# A nanobody interface with a Fusobacterium virulence factor

The target is a Fusobacterium virulence factor, or possibly one domain of it: MNKLVFKSKDNEMIFHPGYLIKNIMDEEGKDTKGMVQLLGLTEKEITALINAEISITDDMIDRIVKNYGTSKELWKNFQNKYDLKIKELKENPIIFSFERENEISSDIANNILNTVSERLVIA

The starting binder is a nanobody (VHH): QLQLVESGGGLVQAGGSLRLSCTASGSAHDMGWFRQGPGKEREFVASIDLSGGSTYYVDSVKGRFTISRDNAKNTLYLQMNSLKSEDTAVYYCAALTREYTVVWDHWGKGTRVTVSS

Co-folded model of the target and the binder:
Amino acid sequence: MNKLVFKSKDNEMIFHPGYLIKNIMDEEGKDTKGMVQLLGLTEKEITALINAEISITDDMIDRIVKNYGTSKELWKNFQNKYDLKIKELKENPIIFSFERENEISSDIANNILNTVSERLVIA
Amino acid sequence: QLQLVESGGGLVQAGGSLRLSCTASGSAHDMGWFRQGPGKEREFVASIDLSGGSTYYVDSVKGRFTISRDNAKNTLYLQMNSLKSEDTAVYYCAALTREYTVVWDHWGKGTRVTVSS
């Protein structure tokens, strides 16, 4: 089971790194082909990531950082949180069924993500 | 509401140095510098994480530019040495402020750097 976004039983949102790539695509106004040069990834890699078909690797992160400049730790942390959540869901069939039925659209997830992320900045 | 204000741009001869500063109105996670040269798309230059322990550079500036930050002053710096005419650009300060994204979501208005031959 490969989903971009999960809502946990305690209402925490967990995002696959491919969702973050979609956020960059929306901000930059680019499709997958336009993102190849921006991120230093192949179109096949971008397509697989935005569909949550593969995990983001250290090599992919290195290429993104070199071309786009975000820190390695941000990407690694998102992949680690996602992997832990998938493991929890597979080990608990009741929660797995619930969250599978509560998959949300990327538009709703973007709205929630943007609302929560303002709490990171301390003015 | 986070505001970023760049300073330190100017006219300099090739081989010279400039130091750019960017003062933020509050704290941010990652900060970085981007630039846009005449007739070019904006490109990444350098970035630094919150702790200052991780820095990243585009290959064309490695060994010549140094990014640093002073979190007590909410200030980001770019020391630019051995400047070349291709470094001519408007330099933008950028910040990543959102917890659940990797999008550079706050930008300054830029400071102009012109490198004459």

The site combines helical surfaces of the target, including L20, I24, L74 and W75, with a loop running from G69 to S71. The nanobody's third complementarity-determining region (CDR3) sets V102 among those hydrophobic residues, with V103 and W104 alongside. Nearby, binder F44 lies against target N67, Y68 and G69, and binder D59 forms a salt bridge with target K66.

Residues are numbered sequentially along each chain, without an antibody numbering scheme. All structures and binding effects described here are computed predictions, not measurements. Each variant is made from the running best, initially the starting design, and compared with it.

## CDR3 against the target helices

The predicted outcome of V103→I for engagement of the target is a loss. Valine rests against target N23, I24 and E27, whereas the isoleucine variant cannot be placed with confidence. The extra methylene may be hard to accommodate in this version of the loop.

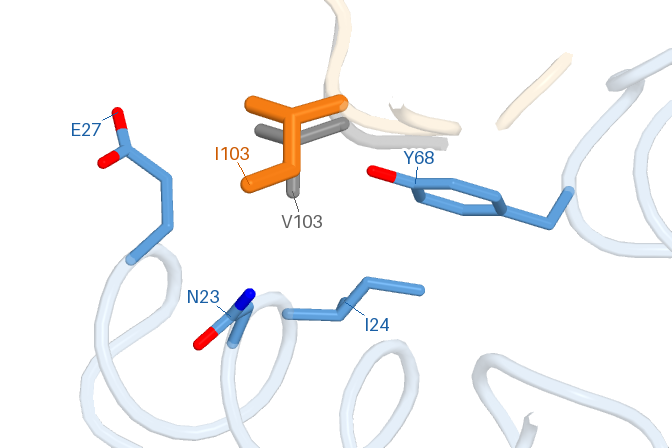
V103→I beside target N23, I24, E27 and Y68, with the old side chain gray, the new one orange and target residues blue. Each close-up shows one of several predicted models, with close polar atoms joined by dashes; the description keeps to bonds found in a majority of the models.

The R98→L/Y100→M/V102→F variant's modelled grip is looser than before. Binder R98 and Y100 originally meet target S117 and V116, while V102 sits among target L20, I24, T70, L74 and W75. No reliable pose remains. Phenylalanine may be too bulky for that pocket, although its effect is not isolated.

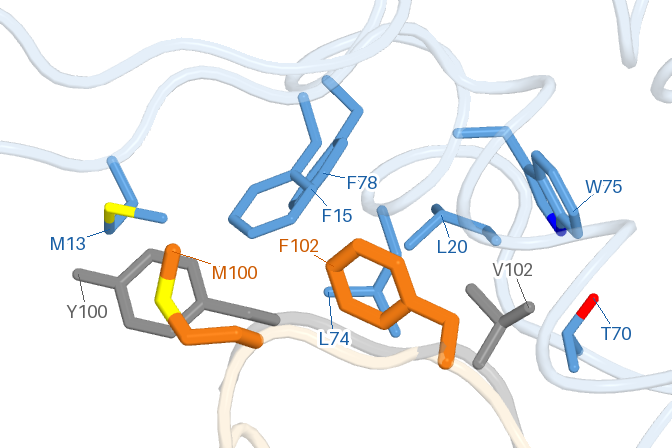
V102→F and Y100→M with target F15, L20, L74, W75 and F78.

Variant R98→G/T101→S/V103→I is predicted to be a compromised binder. Binder T101 only grazes target N23, but glycine removes the side chain at 98, which lay against target S117, and may make CDR3 more flexible. The new contacts are uncertain, and V103→I alone could account for the loss.

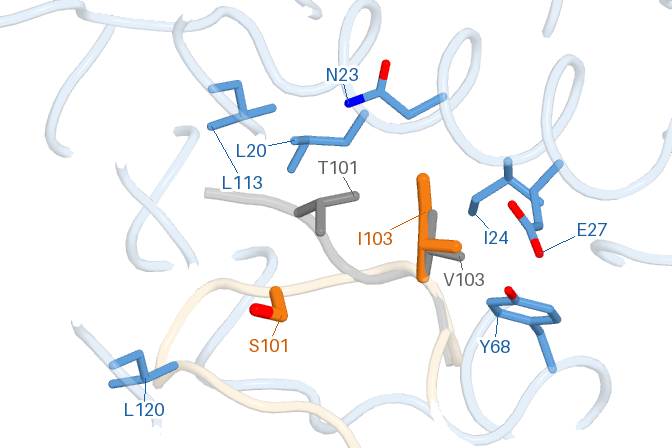
V103→I and T101→S overlaid on the earlier pose, near target L20, N23, I24 and E27.

For R98→K/Y100→N/V102→I, the computed outcome is a loss of engagement. Lysine keeps the charge and isoleucine the hydrophobic character, but asparagine replaces the ring beside target V116 with a small polar group. Without a dependable pose, no single mutation can be blamed.

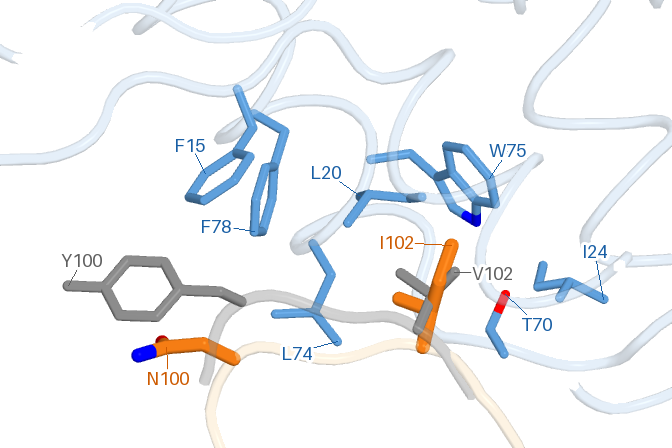
V102→I and Y100→N with target F15, L20, I24, L74 and W75.

The W104→Y variant's predicted grip is looser than that of the running best. Tryptophan lies against target Y68 and G69 and hydrogen-bonds to the Y68 backbone. The variant has no well-defined placement, suggesting that a phenol cannot reproduce the indole's shape and donor geometry.

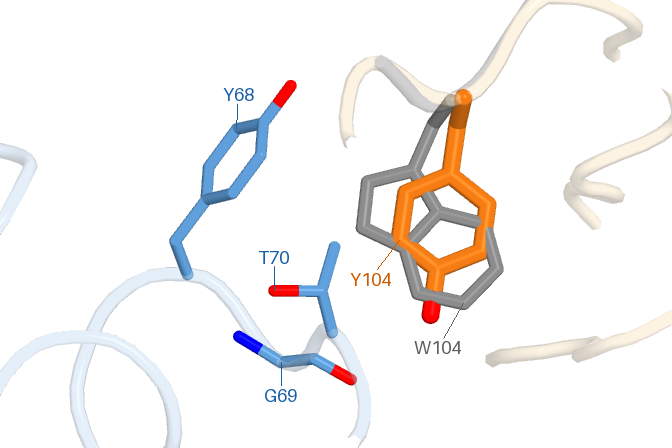
W104→Y overlaid on the earlier pose, beside target Y68, G69 and T70.

Variant R98→G/V103→I is modelled as a weaker binder. The original contacts with target S117, N23, I24 and E27 give way to an uncertain arrangement. This pair is therefore unfavorable even when binder T101 is retained.

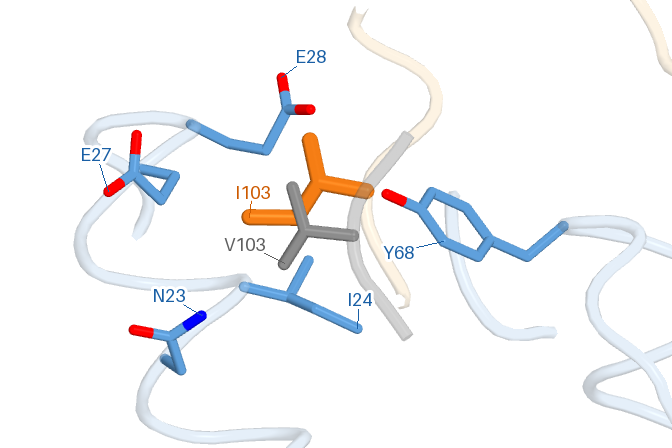
V103→I with target N23, I24, E27, E28 and Y68.

The expected outcome of W104→F is a loss of engagement. Phenylalanine is smaller than tryptophan and has no side-chain donor for the backbone of target Y68, and no convincing complex emerges. Together with the tyrosine result, this suggests that aromaticity alone is insufficient here.

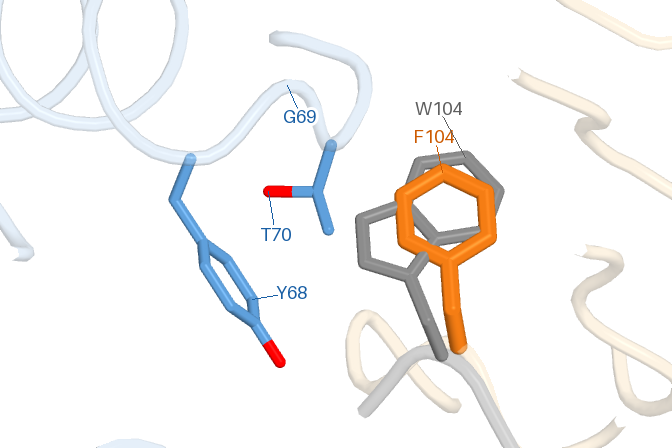
W104→F overlaid on the earlier pose, beside target Y68, G69 and T70.

The V102→M variant's computed grip is tighter than before, and it replaces the starting design as the running best. Methionine keeps valine's contacts with target L20, I24, L74 and W75 but leaves T70, while binder E99 gains contact with target L74. A flexible, unbranched side chain may adapt well to this hydrophobic pocket.

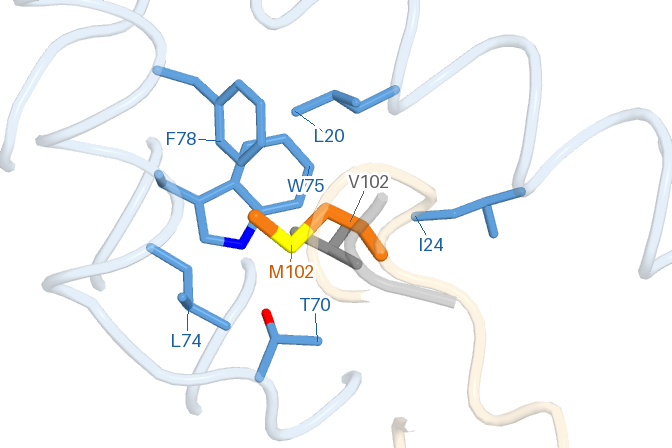
V102→M among target L20, I24, T70, L74, W75 and F78.

Variant E99→R/T101→K/M102→V behaves in the prediction as a compromised binder. Position 99 trades contact with target L74 for a glancing approach to S117, K101 hydrogen-bonds to target N114, and V102 lacks methionine's contact with target W75. The pose shifts, and binder D30 and Y56 lose their hold on target S71. New contacts, including a salt bridge from binder E41 to target K30, apparently do not compensate.

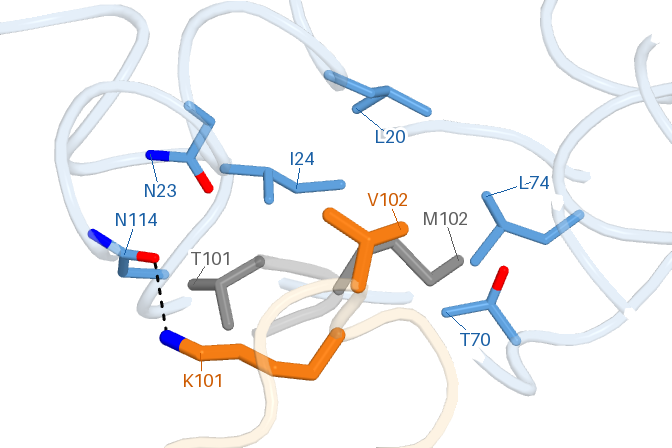
M102→V and T101→K near target L20, I24, L74 and N114, with the old binder overlaid on the new pose.

## The target's G69–S71 loop and its surroundings

The predicted outcome of D30→N/S47→N/M102→V is an improvement, and all three mutations are carried forward. Binder N30 gives up aspartate's hydrogen bonds to target S71, which now bonds to binder D49. Where S47 bonded to the backbone of target G69, the longer N47 bonds to that of T70 and lies against both residues. The restored V102 keeps the pocket contacts and adds a backbone hydrogen bond to target Y68, while binder E41 pairs with target K30. The reorganized polar network plausibly explains the gain, although neither asparagine is tested alone.

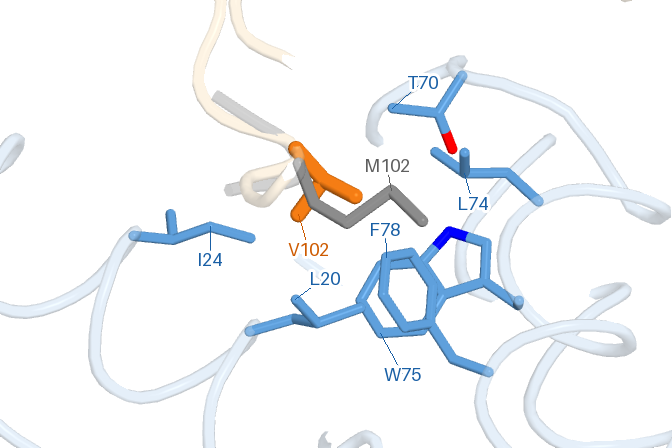
M102→V among target L20, I24, T70, L74, W75 and F78.

The T101→S/V103→I variant's modelled grip is about as tight as before, so the running best is unchanged. Isoleucine meets target N23, I24 and E27 just as valine does, and position 101 stays peripheral. Binder N30 gains a hydrogen bond to the target T70 backbone while binder D49 loses its bond to target S71, changes that may offset each other.

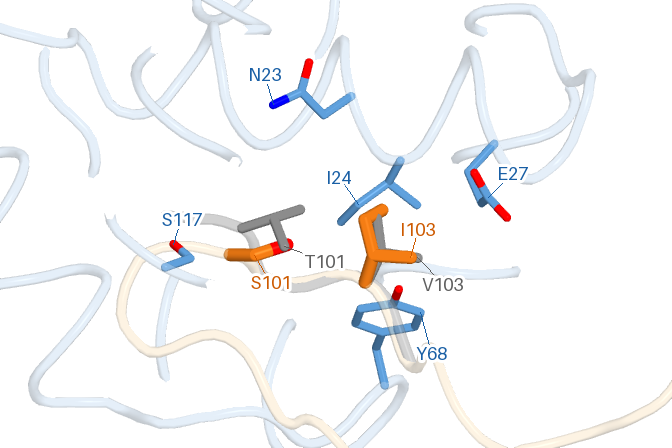
V103→I and T101→S near target N23, I24, E27 and S117, with the old binder overlaid on the new pose.

Variant Y56→G/W104→F is predicted to be a severely compromised binder. In the running best, Y56 spans target V65, T70, S71 and K72 and hydrogen-bonds to E73 and the K72 backbone. Glycine removes that ring, phenylalanine removes the indole donor at 104, and the complex is no longer well defined. Both mutations probably contribute.

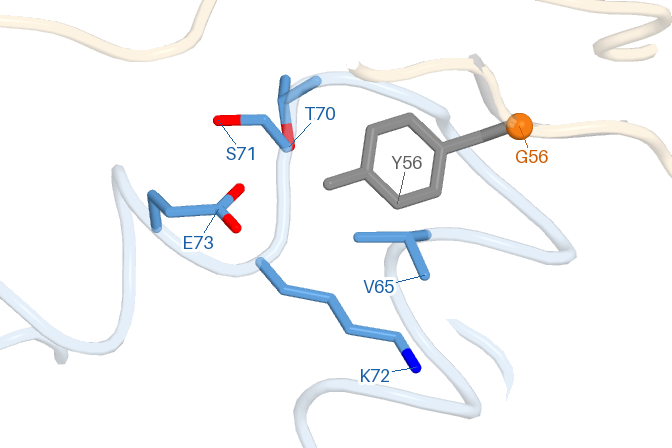
Y56→G overlaid on the earlier pose, with target V65, T70, S71, K72 and E73.

The computed outcome of N30→L/Y56→H is a large loss. Leucine gains packing against target T70 and L74, but histidine retains only V65 among tyrosine's partners. Binder N47 also loses its packing against target G69 and T70. The smaller ring seems unable to span this surface, though leucine may also disturb the loop contacts.

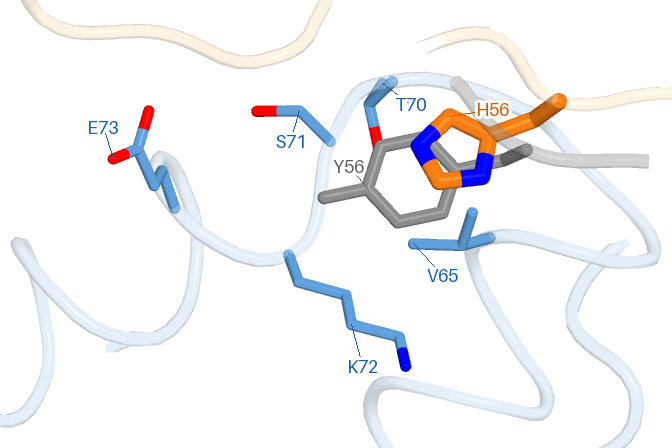
Y56→H with target V65, T70, S71, K72 and E73.

The N47→D/Y100→F variant's expected grip is far looser than before. Binder N47 bonds to the target T70 backbone and Y100 at this stage touches target F15, but their replacements cannot be reliably located. Aspartate's side chain cannot donate a hydrogen bond and adds charge at a packed site, a plausible cause, although the missing tyrosine hydroxyl may matter too.

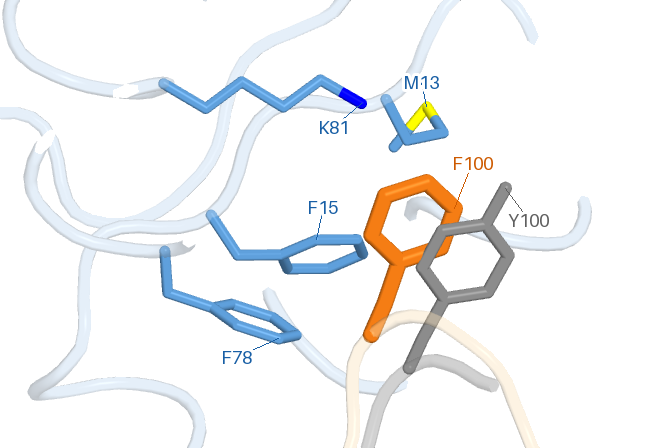
Y100→F with target M13, F15, F78 and K81.

## The hydrophobic pocket and flanking contacts

Variant S54→V/V102→T is modelled as a much weaker binder. Binder S54 merely brushes target E73, whereas V102 nestles among target L20, I24, L74 and W75. No trustworthy pose results. Threonine resembles valine in shape, so burying its hydroxyl among nonpolar residues is a likely cost, though S54→V cannot be excluded.

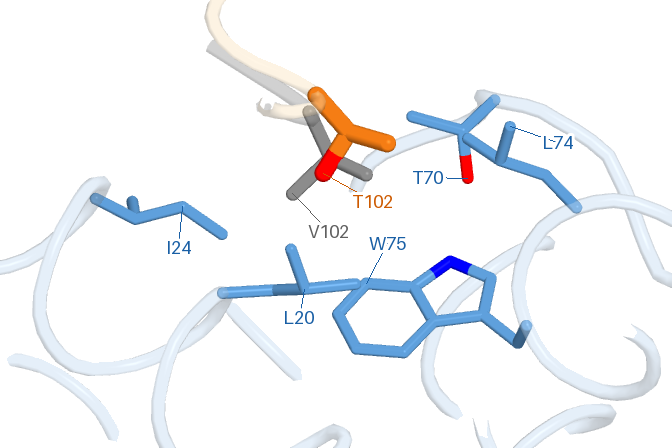
V102→T overlaid on the earlier pose, among target L20, I24, T70, L74 and W75.

The predicted outcome of D49→S/Y56→L/L96→I is a large loss of engagement. Beforehand, binder D49 bonds to target S71, L96 touches target T70, and Y56 covers both. The new arrangement is unresolved. Leucine lacks tyrosine's ring and hydroxyl, and the other variants replacing Y56 also fare very poorly, which implicates that position without isolating it.

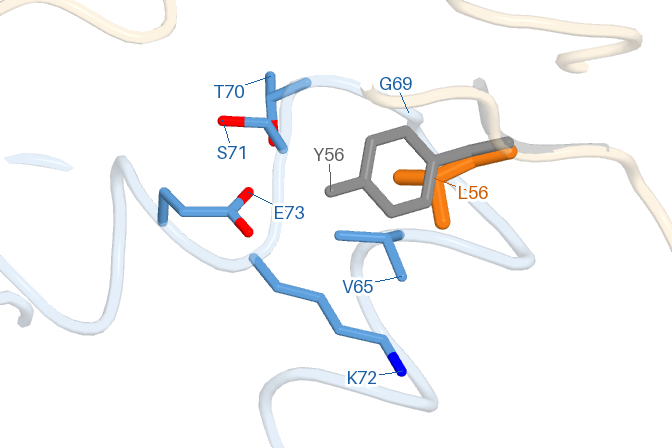
Y56→L overlaid on the earlier pose, with target V65, T70, S71, K72 and E73.

The L96→I/V103→I variant's computed grip is tighter than before, making it the running best. I96 eases away from target T70, and I103 keeps valine's partners, target N23, I24 and E27. Elsewhere, binder N30 bonds to the target T70 backbone, the binder E99 backbone bonds to target S117, and binder Y100 moves from target F15 to F78, although Y56 loses its bond to target E73. The mutated residues' own contacts do not explain the gain, which may reflect a wider settling of the loops.

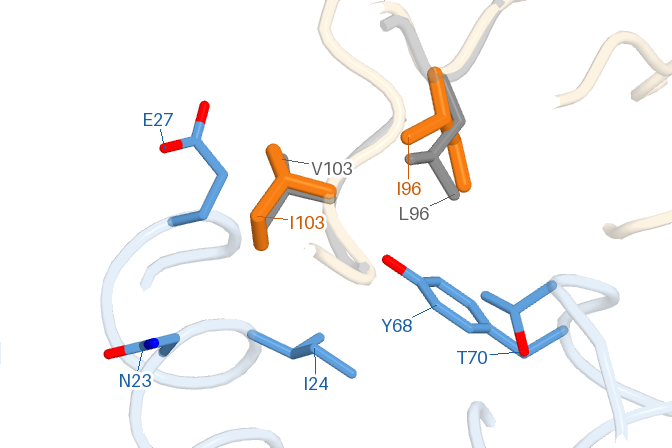
V103→I and L96→I near target N23, I24, E27 and T70, with the old binder overlaid on the new pose.

Variant W104→L is expected to be a severely compromised binder and is not retained. Tryptophan still rests on target Y68 and bonds to its backbone, whereas the leucine variant has no credible placement. Leucine preserves hydrophobicity but offers neither a broad ring nor a side-chain donor, which probably explains the loss.

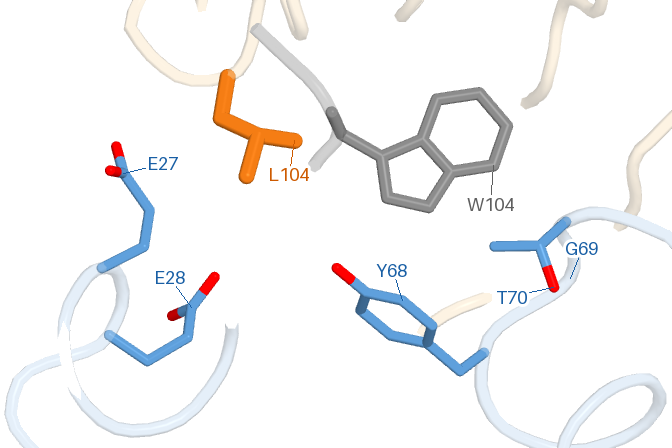
W104→L overlaid on the earlier pose, near target E27, E28, Y68 and G69.

## The assembled interface

The best design overall carries D30→N/S47→N/L96→I/V103→I. It has a confidently modelled interface and is predicted to engage the target far better than the starting nanobody.

Its sequence is: QLQLVESGGGLVQAGGSLRLSCTASGSAHNMGWFRQGPGKEREFVANIDLSGGSTYYVDSVKGRFTISRDNAKNTLYLQMNSLKSEDTAVYYCAAITREYTVIWDHWGKGTRVTVSS

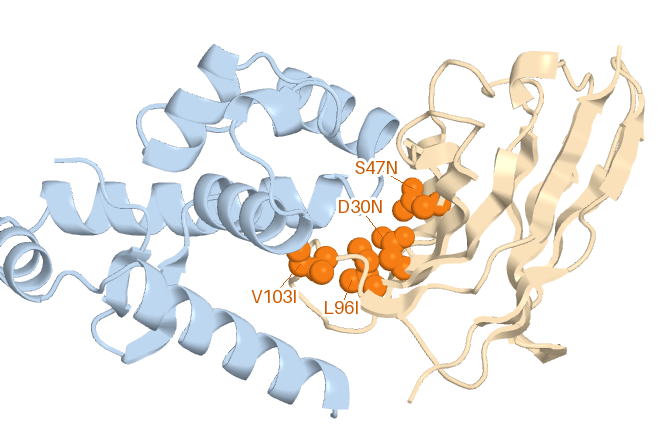
The final complex, with the target pale blue, the binder pale orange and side chains that differ from the start as orange spheres.

The predictions favor a nonpolar side chain at binder position 102, in the pocket formed by target L20, I24, L74 and W75. Methionine improves on valine in the starting background, while valine serves in the best design. They also favor tryptophan at 104 against target Y68, and tyrosine at 56 across target V65 and T70–K72, each combining a broad ring with hydrogen bonding.

Around these anchors, the favored design reaches the target T70 backbone with neutral amides at 30 and 47, and target S71 with D49. It keeps F44 against target K66–G69 and pairs E41 and D59 with target K30 and K66, respectively. Isoleucine at 103 depends on context: it is unfavorable alone in the starting design but favorable together with I96 once the asparagines are present.

The predictions argue most directly against replacing W104, even with another aromatic residue. On the less certain evidence of combined mutations, they also disfavor smaller residues at 56, a negative charge at 47, and a polar or bulky aromatic side chain at 102.